Mutating a minibinder against a YbjN domain-containing protein

The target is a YbjN domain-containing protein from Micrococcales.

Target sequence, possibly a single domain: MGFFTKDTSVPTPPALGPLSRDRVTAALDARDMRYAIDDDGDVGGYWDGHLFYFFIMGQSGEYLQTRGRWNRKVGIDQLQAVTEIVNEWNASRLWPKGYVRAEDEVVGVYAEHTVDYEHGVSDQQIDLQLACGISTGLQLFEHLDEKYPAEAAAARAEMDAN

Starting binder sequence: GEAEVIVTIRPLKEVDKEEYLEELEEIAEYIAEEYGVDAEVELEGDKFVIYFTGDAPTVRDMMIASAPEIFSNVFDLFGWGFSFSAEYVPR

Folding the sequences together gives this model.
Amino acid sequence: MGFFTKDTSVPTPPALGPLSRDRVTAALDARDMRYAIDDDGDVGGYWDGHLFYFFIMGQSGEYLQTRGRWNRKVGIDQLQAVTEIVNEWNASRLWPKGYVRAEDEVVGVYAEHTVDYEHGVSDQQIDLQLACGISTGLQLFEHLDEKYPAEAAAARAEMDAN
Amino acid sequence: GEAEVIVTIRPLKEVDKEEYLEELEEIAEYIAEEYGVDAEVELEGDKFVIYFTGDAPTVRDMMIASAPEIFSNVFDLFGWGFSFSAEYVPR
Repeated sequence: MGFFTKDTSVPTPPALGPLSRDRVTAALDARDMRYAIDDDGDVGGYWDGHLFYFFIMGQSGEYLQTRGRWNRKVGIDQLQAVTEIVNEWNASRLWPKGYVRAEDEVVGVYAEHTVDYEHGVSDQQIDLQLACGISTGLQLFEHLDEKYPAEAAAARAEMDAN
Repeated sequence: GEAEVIVTIRPLKEVDKEEYLEELEEIAEYIAEEYGVDAEVELEGDKFVIYFTGDAPTVRDMMIASAPEIFSNVFDLFGWGFSFSAEYVPR
């Protein structure tokens, strides 16, 4: 120990390293979360029946995107109403990015959270951003469930009937 | 005028409501003191709701500057078992 150096008993900050799929699955494994890797190599799992994907994107794999899809079946005649609900959510809530698509005879609703890690990322940051994408997506979907309680009940009944 | 940030947290599993309310009150007070706003935590059915209120520019600055810190503290308390939103309500 040099006599001109300060005591460095404070913890070393978490190391930053490149984002990777293996680090995302390690984070899910550490929390005993169920997930699968699909034929395209994408990591996904289910929360309250909603499929969430955890995409690694960008030329160097530097973007982490959590994307959930609302699994309740609401008819396409509700497309405009659902779009207005999601737009109002986006206008007043910090997270997530919500959007709506016509998907044949039903309304598709997505929740996305995308973060750029071109300068590296710690394991704690990965945990926080996965949790943010999932937790805020879930609350958008819960808000929609409150507007469509019969469809939410039907979807949950299917899950329980297994 | 005044404005408000509403943080809504729903646990995905049953939790000790009294214990978690106390922990959230500590988090809310810490953030509120840091930014010079008022905070109140309520249990509304199965949700914990934090109301941060104060002068509109101050509350807006708090939300912009502290949302990651608020989320991180909530995450430390609940782990992965919650849903979350933060809403800004102008007057």

All structures and binding outcomes here are computed predictions, not experimental measurements.

Q: The first candidate has proline in place of Trp80 and valine in place of Ser83. The binder's loop residue Trp80 rests against target residues including Leu28, Met33, Leu130 and Ile134, while Ser83, on strand 4, hydrogen-bonds to target Gln139 and Glu142. Should we expect binding to stay intact, or change?

A: It is predicted to change, much for the worse. No reliable bound arrangement emerges. Losing the large indole ring is a plausible cause, but the two mutations cannot be judged separately. The starting design remains the current lead.

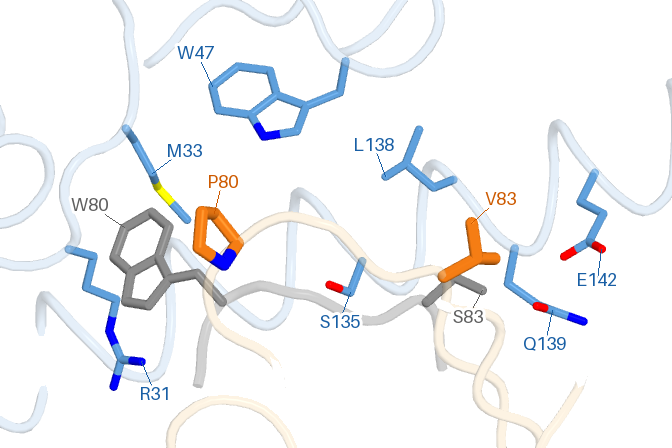
Proline in place of Trp80 and valine in place of Ser83, with old side chains gray, new ones orange, and target residues, including Met33 and Gln139, blue. These views use one predicted model apiece and draw its polar contacts as dashes; the text counts only contacts that most of the models share.

Q: Now put asparagine in place of Ser83, the partner of target Gln139 and Glu142, and aspartate in place of Ala86, whose backbone pairs with that of target Leu94. Is this a gain or a loss, in your view?

A: A large predicted loss, with no convincing complex. Both new residues tend to suit strands poorly, so either might unsettle strand 4.

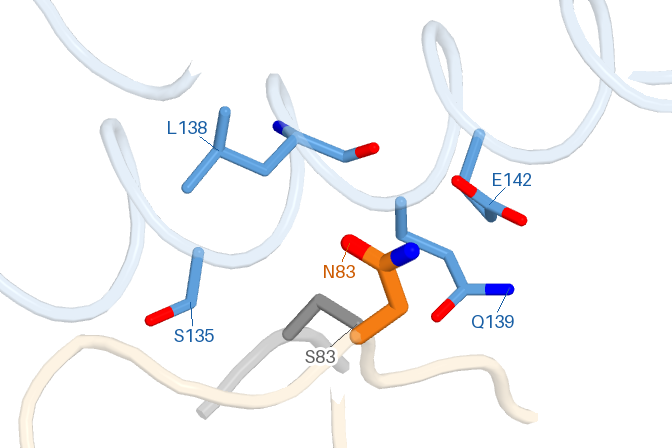
Asparagine in place of Ser83, with target Leu138, Gln139 and Glu142.

Q: Binder Ser85, also on strand 4, lies against target Trp89 and hydrogen-bonds to target Gln139 through both backbone and side chain. With histidine in place of Ser85, is the binder worse than the current lead?

A: Yes, it is predicted to bind far worse. Its position on the target becomes uncertain, perhaps because a ring cannot reproduce the close fit of serine's small hydroxyl.

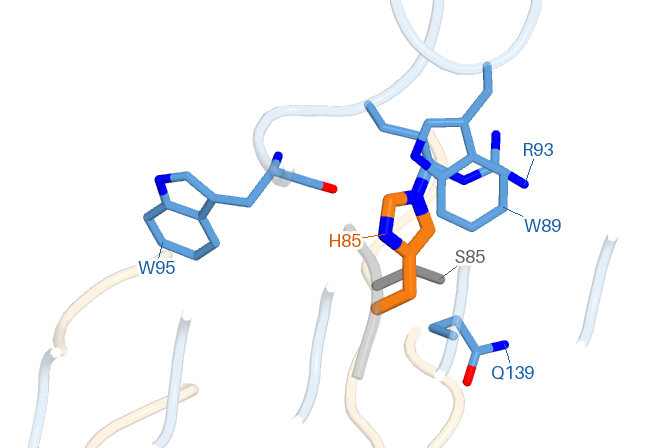
Histidine in place of Ser85, with target Trp89, Arg93 and Gln139.

Q: Take tyrosine in place of Ser83, by itself. The serine touches target Leu138 besides bonding to Gln139 and Glu142. Should we expect this to leave binding intact?

A: No, predicted binding falls sharply. Tyrosine touches the same target residues but forms no hydrogen bonds with them, and binder Thr8 and Ser85 lose their backbone bonds to target Gln139. The bulky ring seems to disrupt a whole polar network.

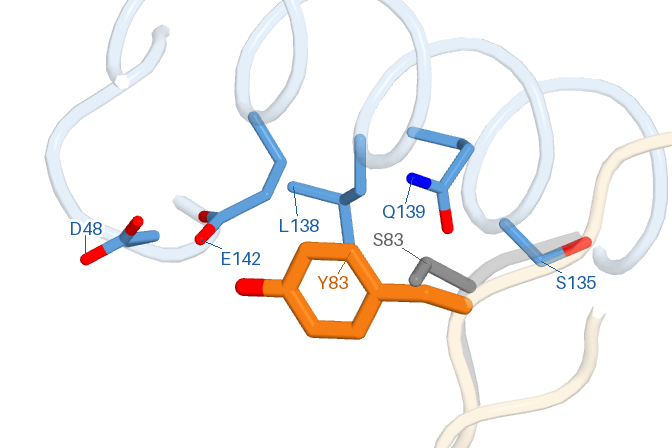
Tyrosine in place of Ser83, with target Leu138, Gln139 and Glu142.

Q: This candidate has histidine in place of Lys47, which grazes target Glu146 from strand 3, and tyrosine in place of Ser85, which meets target Trp89 and Gln139. Would you call it a gain or a loss?

A: A heavy loss in the prediction, which cannot place the binder with confidence. Crowding at position 85 would fit the earlier histidine result, though the mutation at 47 may contribute.

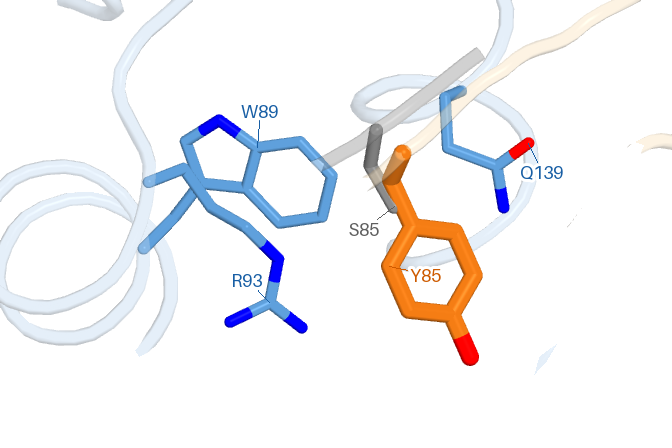
Tyrosine in place of Ser85, with target Trp89, Arg93 and Gln139.

Q: Phe71, on the binder's second helix, sits against target Trp95, Leu128, Ala131 and Cys132. Does methionine in place of Phe71 make a worse binder than the current lead?

A: No, modelled binding is about the same. Methionine keeps those partners except Ala131, suggesting that a flexible hydrophobic chain can stand in for the ring. The current lead keeps its phenylalanine.

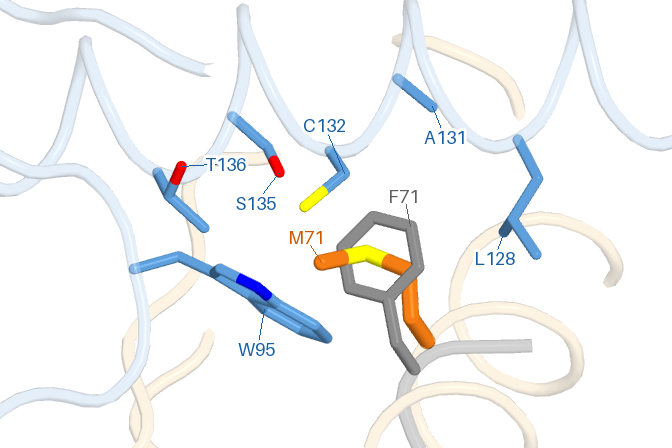
Methionine in place of Phe71, with target Trp95, Leu128 and Cys132.

Q: Consider aspartate in place of Ser85, putting a charge where the hydroxyl bonds to target Gln139. Should we expect binding to hold, or shift?

A: It is computed to shift far downward. Aspartate gains a salt bridge to target Arg93 but gives up the hydrogen bonds to Gln139, and binder Ala86 loses its backbone pairing with target Leu94. The new charge pair apparently cannot repay those losses.

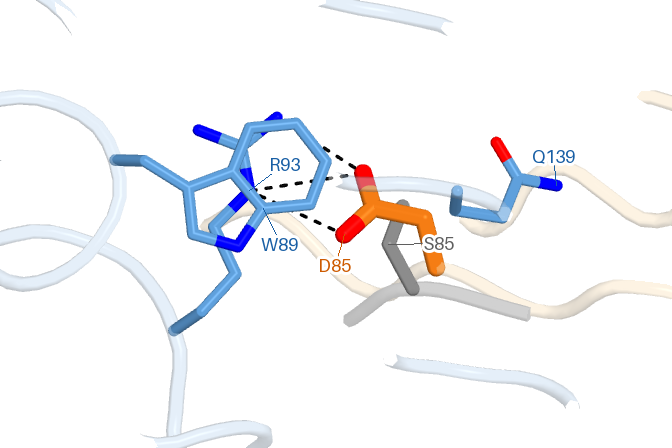
Aspartate in place of Ser85, with target Trp89, Arg93 and Gln139.

Q: Further along binder strand 4, Glu87 lies against target Ser92 and forms a salt bridge with target Arg93. Is threonine in place of Glu87 a gain or a loss, would you say?

A: A large predicted loss. Threonine still touches both residues, with a hydrogen bond replacing the salt bridge. A short, branched side chain may fit this site less well, but the contacts do not clearly explain so steep a drop.

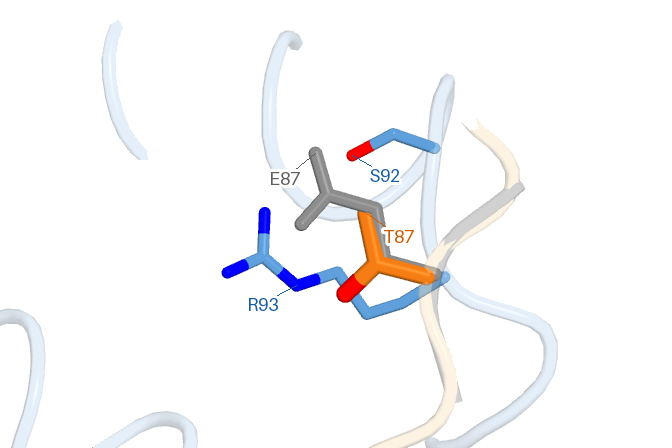
Threonine in place of Glu87, with target Ser92 and Arg93.

Q: Combine aspartate in place of Ser85, the neighbour of target Trp89 and Gln139, with valine in place of Tyr88, whose backbone pairs with target Ser92. Is this binder worse than the current lead?

A: Yes, far worse by prediction, and no dependable complex forms. The aspartate is damaging by itself, so we learn little about the valine.

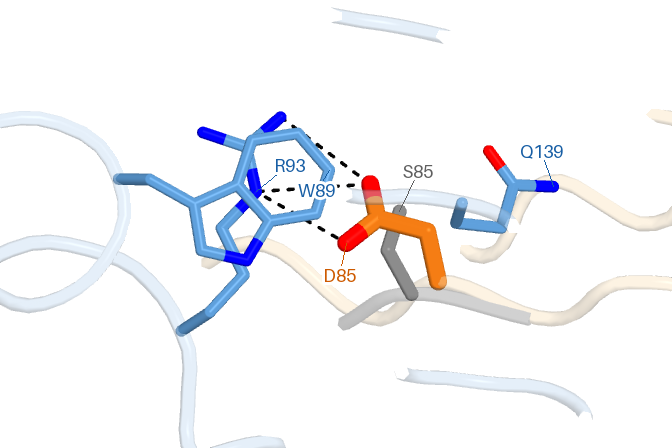
Aspartate in place of Ser85, with target Trp89, Arg93 and Gln139.

Q: Suppose we put serine in place of Phe71, whose ring meets the target patch around Trp95 and Leu128. Should binding stay intact, or change?

A: Expect a change, greatly for the worse. The modelled binder finds no settled position. Since methionine is tolerated here, the likely requirement is hydrophobic bulk, which serine lacks.

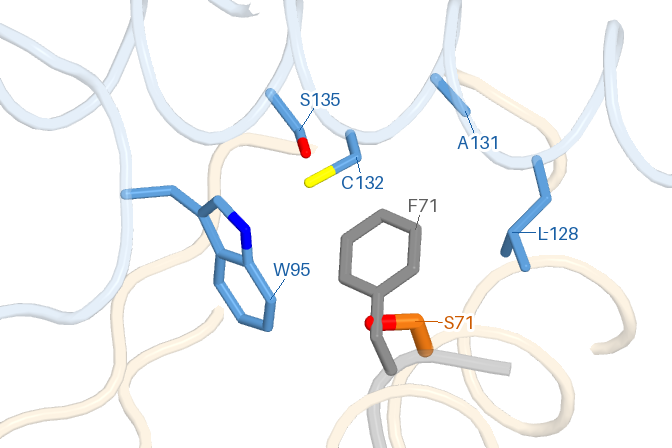
Serine in place of Phe71, with target Trp95, Leu128 and Ala131.

Q: Leu12, in a binder loop, leans on target Leu138. Do you see valine in place of Leu12 as a gain or a loss?

A: Seemingly neither; the prediction is a wash. The shorter valine makes no lasting contact with the target, so the leucine's contact probably contributes little. The starting design is still the current lead.

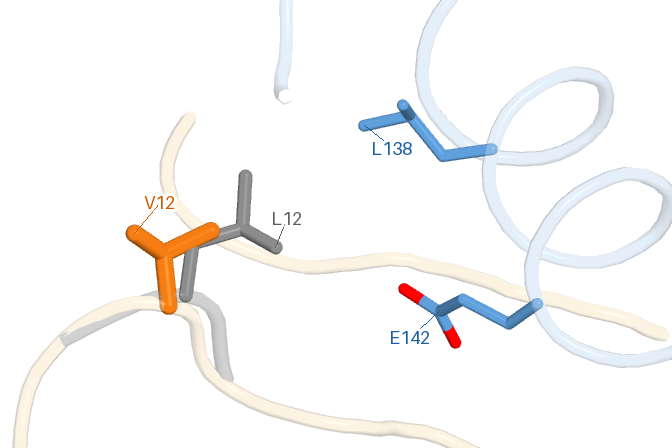
Valine in place of Leu12, with target Leu138 and Glu142.

Q: Pro68, in the binder's second helix, only brushes target Trp95. Is the binder worse with glutamate in place of Pro68?

A: No, it is predicted to bind better. Glutamate makes fuller contact with Trp95. It also restores the backbone amide hydrogen that proline lacks, which may steady the helix. This candidate becomes the current lead.

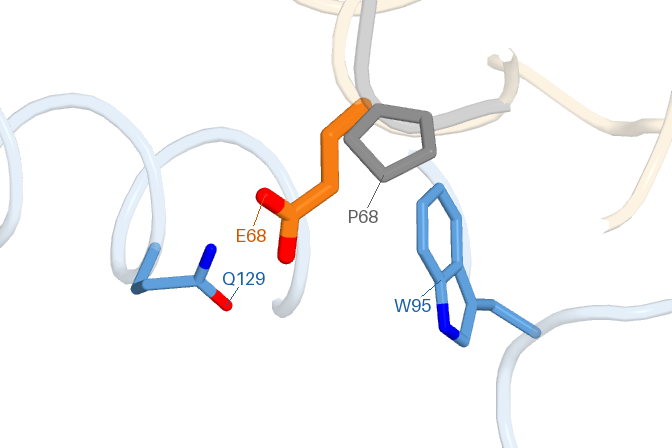
Glutamate in place of Pro68, with target Trp95 and Gln129.

Q: To that lead, add tyrosine in place of Leu12 and methionine in place of Phe71. Here the leucine just skims target Leu138 and Glu142, while the phenylalanine contacts target Leu128, Ala131, Cys132 and Ser135. Should we expect binding to change?

A: No, predicted binding stays about level. Tyrosine rests on Leu138 and hydrogen-bonds to Glu142, while methionine meets target Trp95, Leu128 and Cys132. An added hydrogen bond need not bring a net benefit, and neither mutation is kept.

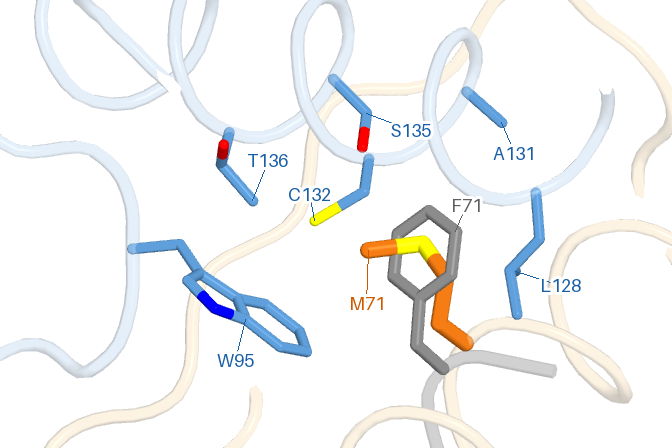
Methionine in place of Phe71, with target Trp95, Leu128 and Cys132.

Q: Binder Ala86 engages target Leu94 through a backbone hydrogen bond. In your view, is isoleucine in place of Ala86 a gain or a loss?

A: A predicted gain. The backbone bond survives, and isoleucine now nestles against Leu94 too. Added hydrophobic contact and the preference of beta-branched residues for strands probably both help. Ile86 joins Glu68 in the current lead.

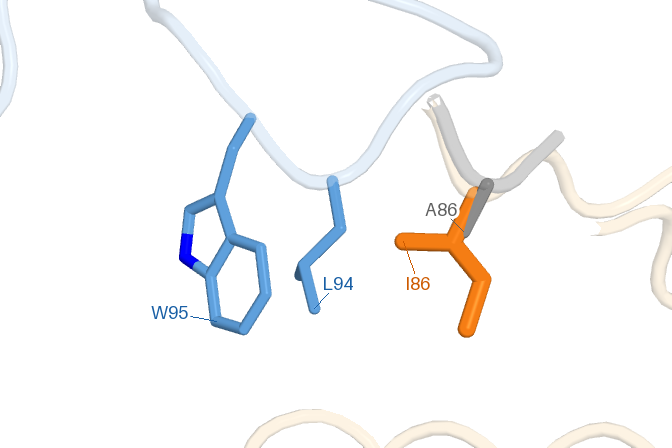
Isoleucine in place of Ala86, with target Leu94 and Trp95.

Q: With Ile86 next door, return to aspartate in place of Ser85. The serine still touches target Trp89 and bonds to target Gln139. Is this candidate worse than the current lead?

A: Yes, its computed binding is far worse. Again the salt bridge to target Arg93 appears and the bonds to Gln139 vanish. This time the backbone pairing with target Leu94 survives, pointing to the Gln139 bonds as the more important loss.

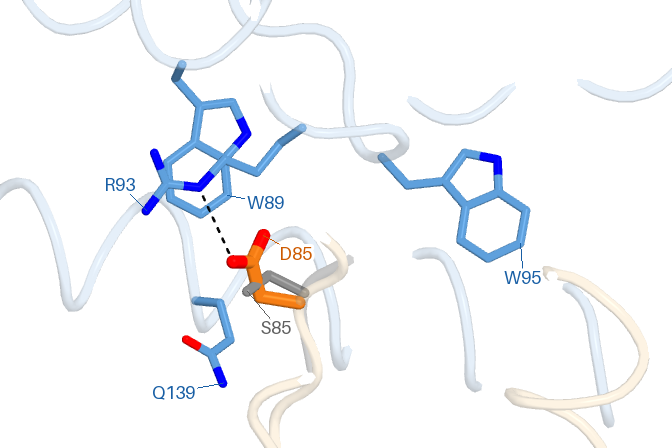
Aspartate in place of Ser85, with target Trp89, Arg93 and Gln139.

Q: Try leucine in place of Phe75 together with lysine in place of Glu87. The phenylalanine, on the second helix, touches target Asp127, Leu128 and Ala131, and the glutamate forms the salt bridge with target Arg93. Should we expect binding to stay intact, or change?

A: It is predicted to change for the better, and both mutations enter the current lead. Leucine retains the hydrophobic partners Leu128 and Ala131. Lysine lies along target Ser92 and Arg93, despite bringing like charges close.

The salt bridge therefore appears dispensable, and the earlier threonine may have lacked length more than charge. The contacts do not explain the gain, and neither mutation can be credited alone.

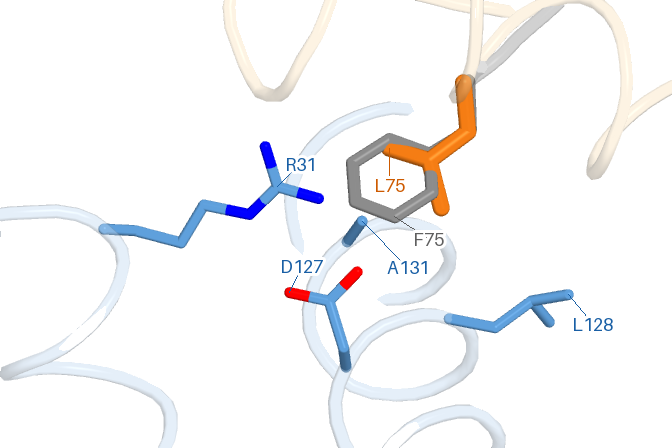
Leucine in place of Phe75, with target Asp127, Leu128 and Ala131.

Q: Tyr30, on the binder's first helix, has no persistent contact with the target. Would you judge tryptophan in place of Tyr30 a gain or a loss?

A: Neither, as modelled. Tryptophan does not engage the target either, which probably explains the small effect. The current lead is unchanged.

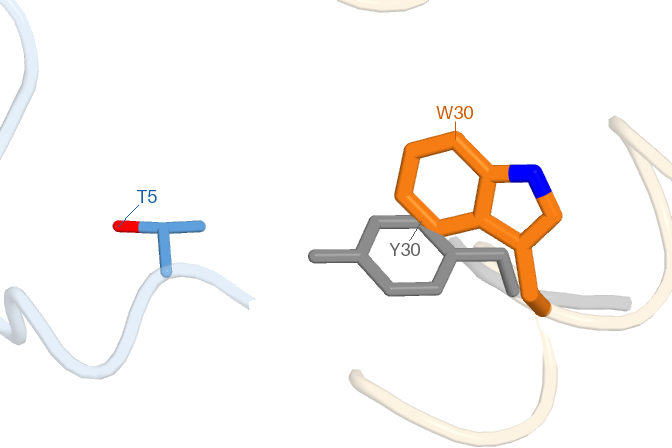
Tryptophan in place of Tyr30, with target Thr5.

Q: Arg10, on the binder's first strand, forms a salt bridge with target Glu142. Does lysine in place of Arg10 leave the binder worse than the current lead?

A: No, it is predicted to bind about equally well. Lysine preserves the salt bridge, so either positive side chain seems to serve. The arginine stays.

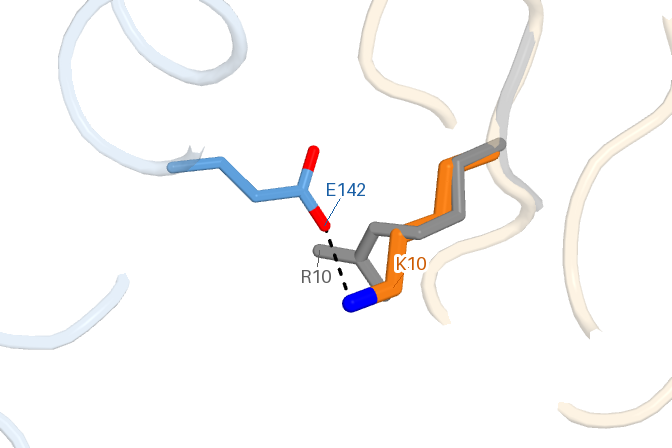
Lysine in place of Arg10, with target Glu142.

The best design overall carries glutamate in place of Pro68, leucine in place of Phe75, isoleucine in place of Ala86 and lysine in place of Glu87. It is predicted to bind far better than the start, with a confidently modelled interface.

Final binder sequence: GEAEVIVTIRPLKEVDKEEYLEELEEIAEYIAEEYGVDAEVELEGDKFVIYFTGDAPTVRDMMIASAEEIFSNVLDLFGWGFSFSIKYVPR

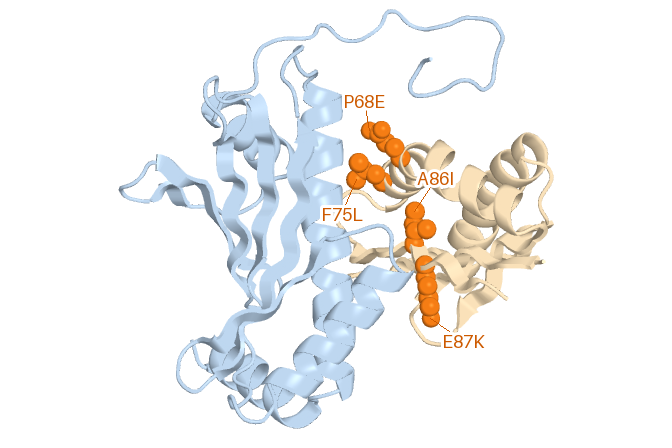
The whole final complex, with the target pale blue, the binder pale orange, and side chains that differ from the start as orange spheres.

What, then, does this target want? The predictions favor a binder strand whose backbone pairs with target Ser135, Leu94 and Ser92 through positions 84, 86 and 88. Along it, they favor small serines at 83 and 85, hydrogen-bonded to target Gln139, and a hydrophobic isoleucine at 86. Position 87 seems to suit a long side chain, possibly of either charge, though lysine appears only alongside Leu75.

On the binder's second helix, the predictions favor sizeable hydrophobic residues at 71 and 75, facing target Leu128 and its neighbours. They prefer glutamate to proline at 68, where in the final complex it touches target Leu128 and hydrogen-bonds to target Gln129. Binder Trp80 covers a broad, largely hydrophobic patch and looks worth keeping, although no candidate changes it alone. Binder positions 10, 12 and 30 tolerate the substitutions tried.

The predictions argue against rings at binder positions 83 and 85, aspartate at 85, serine at 71 and threonine at 87, and against trading the hydrogen bonds to target Gln139 for a new salt bridge.